The target is a SiaC family regulatory phosphoprotein domain-containing protein from Bacteroidales, and the sequence used may represent just one domain. Its site consists mainly of helices, with adjoining loops.

Target sequence: MGFLVEETKITPFVSIEEGKITMKGRSIPEDSFEFYDPVLRACQDYVLNPPPNTEIIIHLDYVNSGSKKFLTNILTVFEGSYLQGNNYSIKWYYDVDDESIHDLGNDLKGIIKIPIQVILCDD

Starting design, a 70-residue minibinder: QSLPAEIASLYANYLRQLEMLPLAYELFTEPDEDPEEVERQYEAVARSYEEFFLRLVAQAIERSRARARQ

A model of the two together, with the target as the first chain:
Amino acid sequence: MGFLVEETKITPFVSIEEGKITMKGRSIPEDSFEFYDPVLRACQDYVLNPPPNTEIIIHLDYVNSGSKKFLTNILTVFEGSYLQGNNYSIKWYYDVDDESIHDLGNDLKGIIKIPIQVILCDD
Amino acid sequence: QSLPAEIASLYANYLRQLEMLPLAYELFTEPDEDPEEVERQYEAVARSYEEFFLRLVAQAIERSRARARQ
């Protein structure tokens, strides 16, 4: 069974399916813990019995401070599984002229051991 | 891989999660955030990491016991 959170004006779409994890949209929740705690738990559940290959696709427009903390926490969960021998790849998309999202992707690439591709979405 | 070695590896990952947690909060906490709320969130996440580690250890032990019953 997958995990699914529908997108709102202030919270992203989140989908956790076998082999594919997707986050898209704006991440500016008023209470980042309230929004992200169930996402973090779903990620922890995922890595109890992960498939051999997982693609993580992230395309966010705005990310507030609380969301940045939880994104780091979430990626660290998958990093633990990666270090155990499971394969993960992260595709971090940023839109044209979005220096903030571009910089965040590069910051995470510098601290997370899973390979992160920082990709310009030029559509 | 032996059970003790597997548990040591899981513990090393848990220690890394505990190391990364304060780093994320130091890097990304804004000055105008409520410090009591930030602390409460931090403690809840730290507890979640401990619970997660214990789930992974329990799973490793059960898999080891299942193999021994074979």
């Amino acid at each position: 069974m997958g995990f699914l959170v529908e997108e709102t004006k202030i919270t992203p779409f989140v989908s956790i399916e076998e082999g594919k994890i997707t986050m898209k949209g704006r991440s500016i929740p008023e209470d980042s813990f309230e929004f992200y705690d169930p996402v973090l738990r779903a990620c922890q559940d995922y890595v109890l019995n992960p498939p051999p290959n997982t693609e993580i696709i992230i395309h966010l427009d705005y990310v507030n401070s609380g969301s940045k903390k939880f994104l780091t926490n979430i990626l660290t969960v998958f990093e633990g599984s990666y270090l155990q021998g499971n394969n993960y790849s992260i595709k971090w998309y940023y839109d044209v002229d979005d220096e903030s999202i571009h910089d965040l992707g590069n910051d995470l690439k510098g601290i997370i051991k899973i390979p992160i591709q920082v990709i310009l979405c030029d559509d | 891989q032996s059970l003790p070695a597997e548990i040591a590896s899981l513990y090393a990952n848990y220690l890394r999660q505990l190391e990364m947690l304060p780093l994320a909060y130091e890097l990304f906490t804004e000055p105008d955030e409520d410090p009591e709320e930030v602390e409460r969130q931090y403690e809840a996440v730290a507890r979640s990491y401990e619970e997660f580690f214990l789930r992974l250890v329990a799973q490793a032990i059960e898999r080891s016991r299942a193999r021994a019953r074979q």

The binder's first helix lay along target T72, T76, G80 and I111, its second along target F33, Q44 and L48, and the connecting loop beside target S65 and K69. All structures here are computed, and every gain, loss or lack of change in binding is likewise an estimate rather than a measurement.

The first design, N13→I, was predicted to bind more tightly than the starting sequence. In the binder's first helix, N13 had rested on target G80 and hydrogen-bonded to its backbone. Isoleucine gave up that bond but extended across target G80, L83 and Q84. Glycine leaves room for a neighboring side chain, and covering this patch with hydrocarbon probably outweighed the hydrogen bonds lost here and at binder S9 and S48. This design became the current lead.

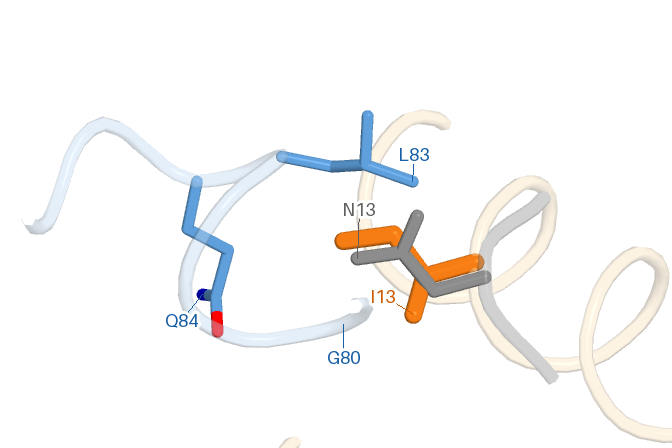
N13→I beside target G80, L83 and Q84, with the old side chain in gray, the new one in orange and target residues in blue. The close-ups each come from a single predicted structure, whose polar contacts are dashed; the text follows the consensus of the predictions, so the two can differ.

With E33→K and F52→L added together, predicted binding was improved. In the binder's loop, E33 had formed a salt bridge with target K69 and a hydrogen bond with target S65, whereas lysine bonded to the backbone of target E30. In the second helix, the smaller leucine kept the phenylalanine's contacts with target Q44 and V47 but not L48. Binder F28 and E30 also settled against target S65, so the loop may have seated better, though neither substitution was tested alone. Both were carried forward with I13 in the current lead.

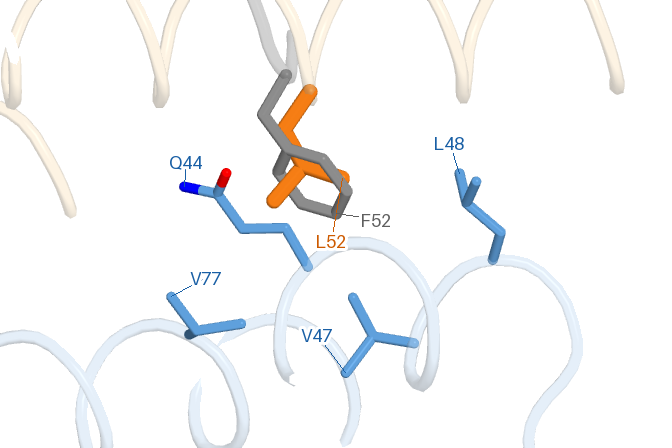
F52→L with target Q44, V47, L48 and V77.

Combining L23→Y with E30→D was predicted to weaken binding. Tyrosine met target I111 from the first helix, as leucine had. The binder's loop residue E30 had lain across target S65, G66 and K69, forming a salt bridge with the lysine, but aspartate touched only S65. Being one methylene shorter, it probably could not deliver its charge to the same place, although the tyrosine may also have contributed.

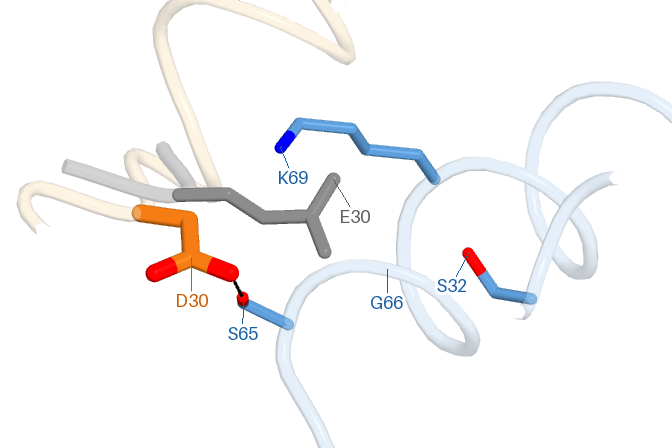
E30→D with target S32, S65, G66 and K69.

Q41→D left predicted binding unchanged. This second-helix position stayed against target F33, while the new carboxylate sat near the like charge of target D31. Any repulsion was apparently too mild to matter, and the current lead kept its glutamine.

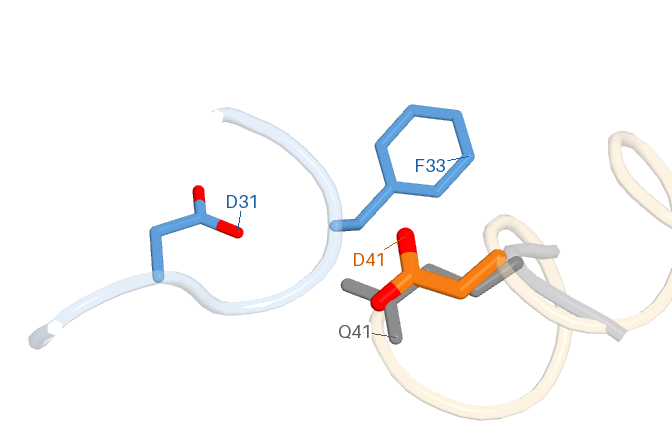
Q41→D with target D31 and F33.

The design carrying K33→E and R47→E was predicted to bind about as tightly as the current lead. Restoring glutamate to the binder's loop brought back its bonds to target S65 and K69, while binder position 47 had no lasting target contact with either side chain. Either charge therefore seemed acceptable at position 33. This hinted that F52→L had supplied the earlier gain, though R47→E clouded the comparison.

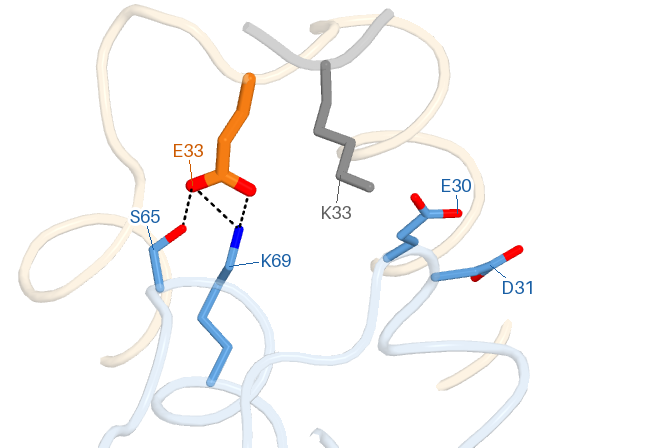
K33→E with target E30, D31, S65 and K69.

For L23→V with Q41→K, predicted affinity fell. The shorter valine no longer reached target I111, while lysine stayed on target F33 and added a salt bridge to target D31. Binder I13 also slipped off target Q84. Lost nonpolar packing along the first helix was a plausible cause, and the new charge pair did not rescue the design.

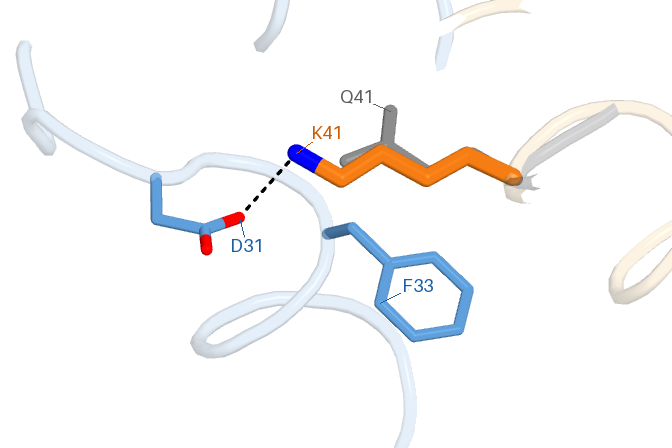
Q41→K with target D31 and F33.

Y25→F alone was predicted to weaken binding. Both rings lay against target K69 from the binder's first helix, and the tyrosine hydroxyl had shown no hydrogen bond to the target, so the direct contacts did not explain the result. Nearby, however, binder E30 lost its packing against target G66 and K69, and binder F28 left target S65. The hydroxyl may have helped position the loop.

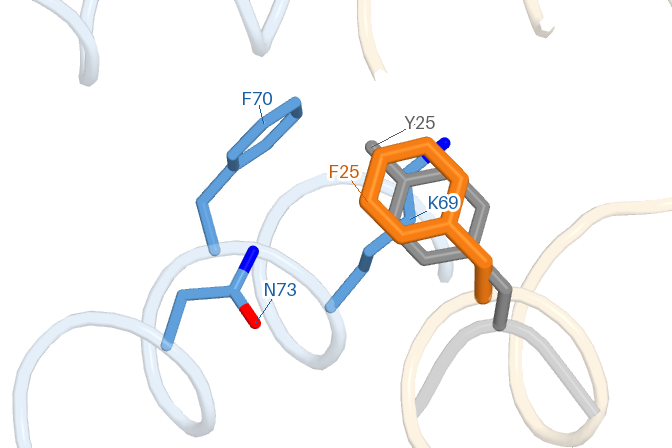
Y25→F with target K69, F70 and N73.

A design with L27→E and L56→F was predicted to bind more weakly. Binder L27, late in the first helix, had only grazed target I111, and glutamate found no stable partner. In the second helix, phenylalanine added target V47 and Q84 to the leucine's contact with target L48. Despite that wider coverage, binder E30 lost its salt bridge and packing with target K69. Either the new charge near the loop or the bulkier ring could have caused the disturbance.

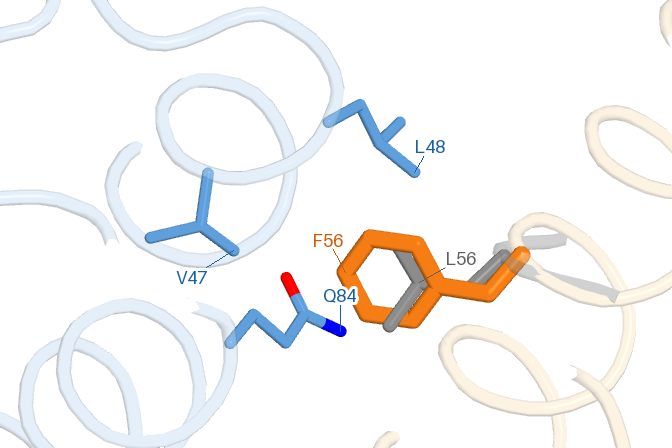
L56→F with target V47, L48 and Q84.

After Q41→H and L56→Q, predicted affinity held level. Histidine took over the contact with target F33, and the new glutamine traded packing on target L48 for a hydrogen bond to target Q84. Binder L52 moved against target L48, perhaps compensating for the missing leucine.

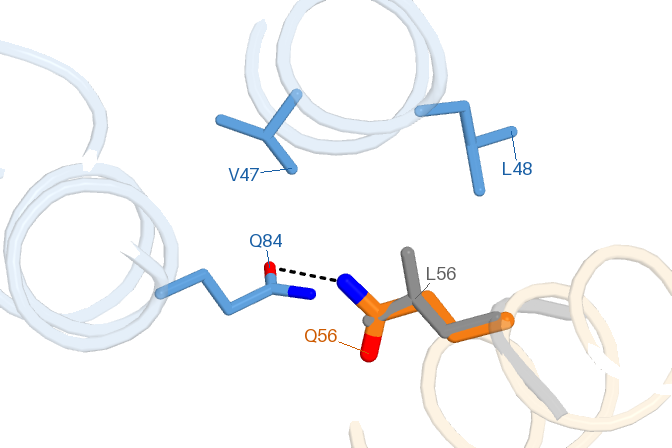
L56→Q with target V47, L48 and Q84.

Predicted binding was reduced by Y25→M together with E30→M. At binder position 25, methionine only brushed target K69, where the ring had packed. At position 30 it retained target S65 but lost G66 and K69, including the salt bridge. Both substitutions thus loosened the hold on one lysine, whose hydrocarbon stem and charged tip seemed better served by a ring and a carboxylate.

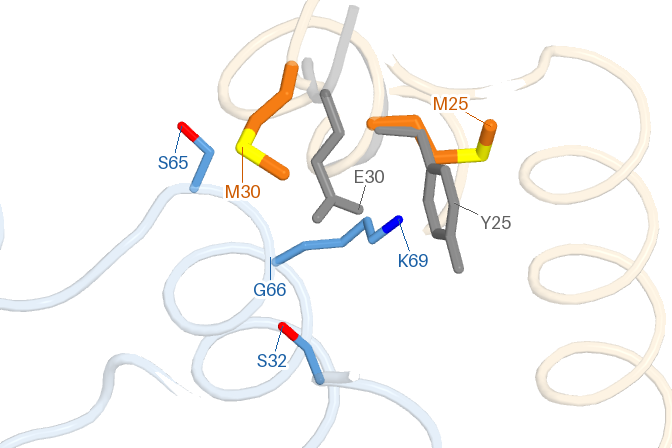
E30→M and Y25→M with target S32, S65, G66 and K69.

I13→D paired with F28→L was predicted to lower affinity. Aspartate stayed on target G80 and hydrogen-bonded to target Q84, but no longer covered target L83. In the binder's loop, F28 had nestled among target S65, K68, K69 and L104, whereas leucine made no persistent contact. Binder A24 and Y25 also came away from the target. Both substitutions removed nonpolar coverage, a likely cost that could not be divided between them.

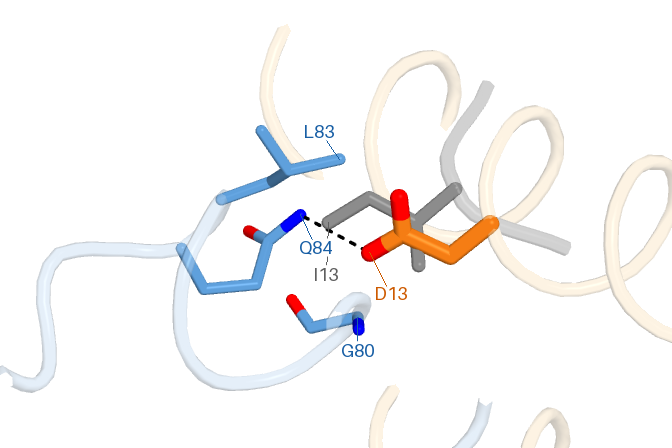
I13→D with target G80, L83 and Q84.

L56→M made no appreciable difference to predicted binding. The flexible methionine shifted from target L48 to target V47 and Q84, and binder L52 picked up the L48 contact. The second helix seemed able to redistribute its packing here without gain or loss.

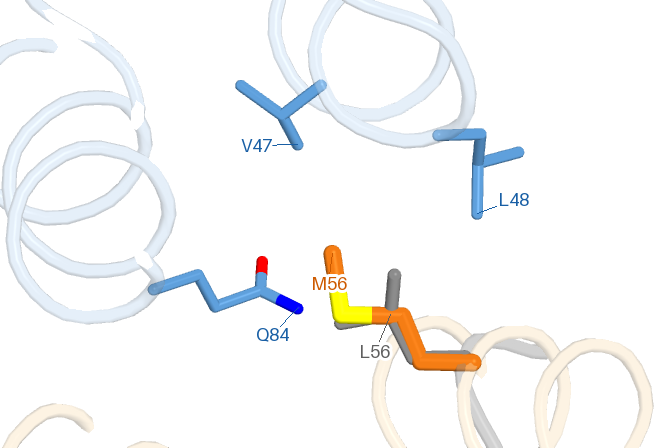
L56→M with target V47, L48 and Q84.

With E30→S and L52→D, the binder was predicted to bind far more weakly. No reliable pose emerged, so the new contacts could not be read. On chemical grounds, serine lacked the length and charge that binder E30 had offered target K69. Aspartate would also have put a charge where leucine had covered target Q44 and the nonpolar V47. Either could have been damaging.

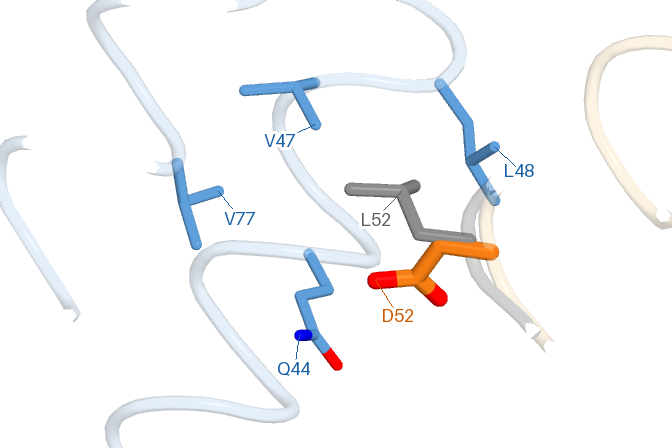
L52→D, with the variant overlaid on the earlier design's pose, beside target Q44, V47, L48 and V77.

Q41→M combined with L56→M left predicted affinity essentially where it was. The first methionine lay on target F33 and the second on target V47, while binder L52 again took up target L48. Offering the target's phenylalanine a more hydrophobic neighbor brought no evident benefit.

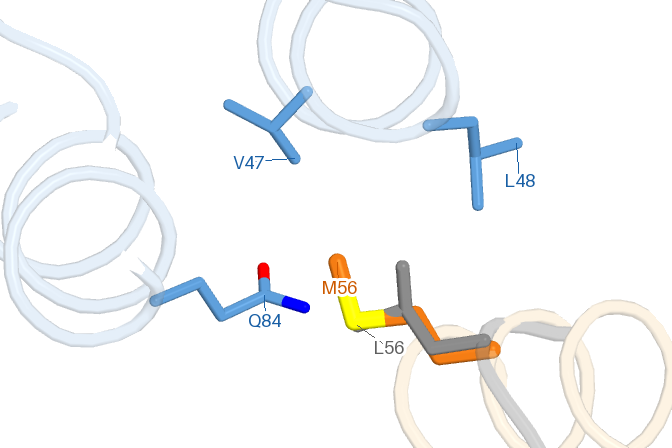
L56→M with target V47, L48 and Q84.

For L27→M and S48→R, predicted binding was unchanged. Methionine packed more fully against target I111. In the second helix, serine had hydrogen-bonded to target Q44, and arginine kept a link to it through a backbone hydrogen bond. Arginine also lay against target L40 and R41 and formed a salt bridge with target D37. Repulsion from target R41, along with binder V45 losing target L40, may have offset these additions.

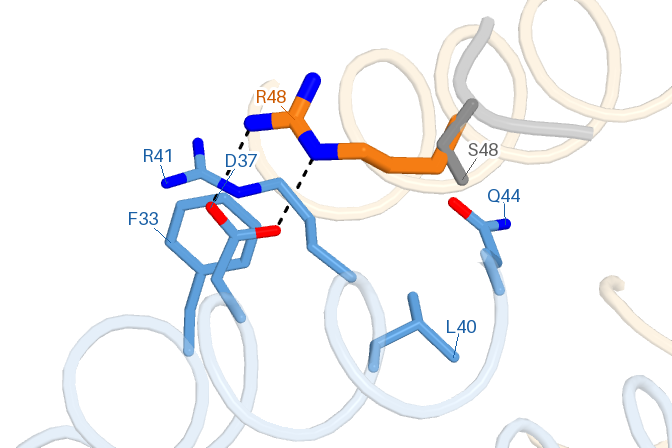
S48→R with target F33, D37, L40, R41 and Q44.

Q1→P was predicted neither to strengthen nor to weaken binding. Neither residue engaged the target from the binder's N-terminus, consistent with a position outside the interface.

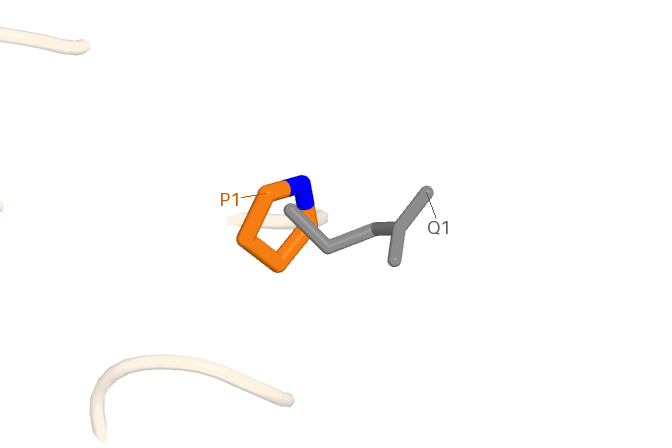
Q1→P, with no target residue near enough to be drawn.

With E30→N alone, predicted affinity fell sharply. Binder E30 had spanned target S65, G66 and K69, but the shorter, neutral asparagine scarcely touched S65 and made no salt bridge. This isolated position 30 as important and suggested that both reach and charge mattered. The contacts did not explain why the drop exceeded those of the designs containing aspartate or methionine there.

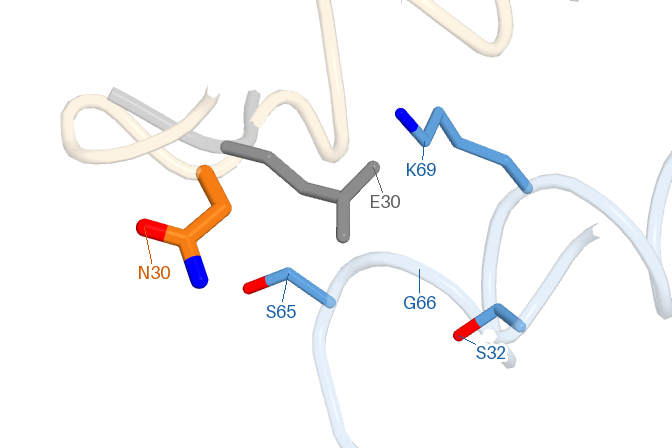
E30→N with target S32, S65, G66 and K69.

The best design overall was the second, which carried N13→I, E33→K and F52→L. It was predicted to bind more tightly than the starting sequence, and its interface was modelled with confidence.

Final sequence: QSLPAEIASLYAIYLRQLEMLPLAYELFTEPDKDPEEVERQYEAVARSYEELFLRLVAQAIERSRARARQ

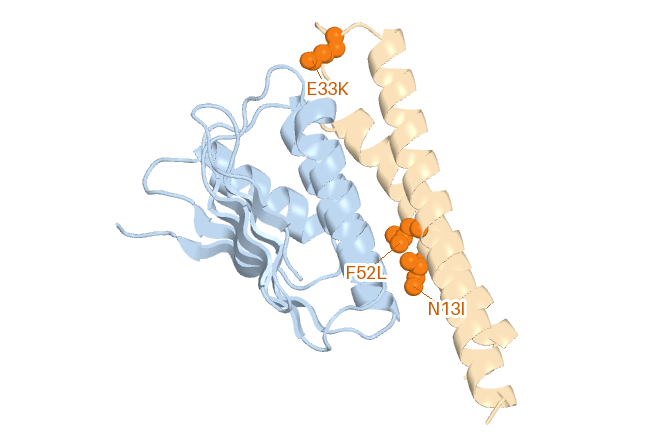
The final complex, with the target in pale blue, the binder in pale orange and side chains differing from the start as orange spheres.

For this target, the predictions favored a close fit around its S65, G66 and K69. That meant glutamate at binder position 30, tyrosine at 25 and, on less direct evidence, phenylalanine at 28. They also favored isoleucine at binder position 13 over target G80 and L83. Paired substitutions suggested keeping leucine at binder position 23 against target I111 and at 52 against target V47. Binder R16, M20, Y49 and R55 contributed contacts throughout but were never varied.

Binder positions 33, 41, 48 and 56 accepted alternatives in designs with unchanged predicted binding, as did the noncontacting 1 and 47. The predictions argued against shortening or neutralizing binder E30 and against removing the Y25 hydroxyl. More tentatively, they disfavored aspartate at the hydrophobic positions 13 and 52 and smaller side chains at 23 and 28. Extra salt bridges or broader packing elsewhere did not by themselves raise predicted affinity.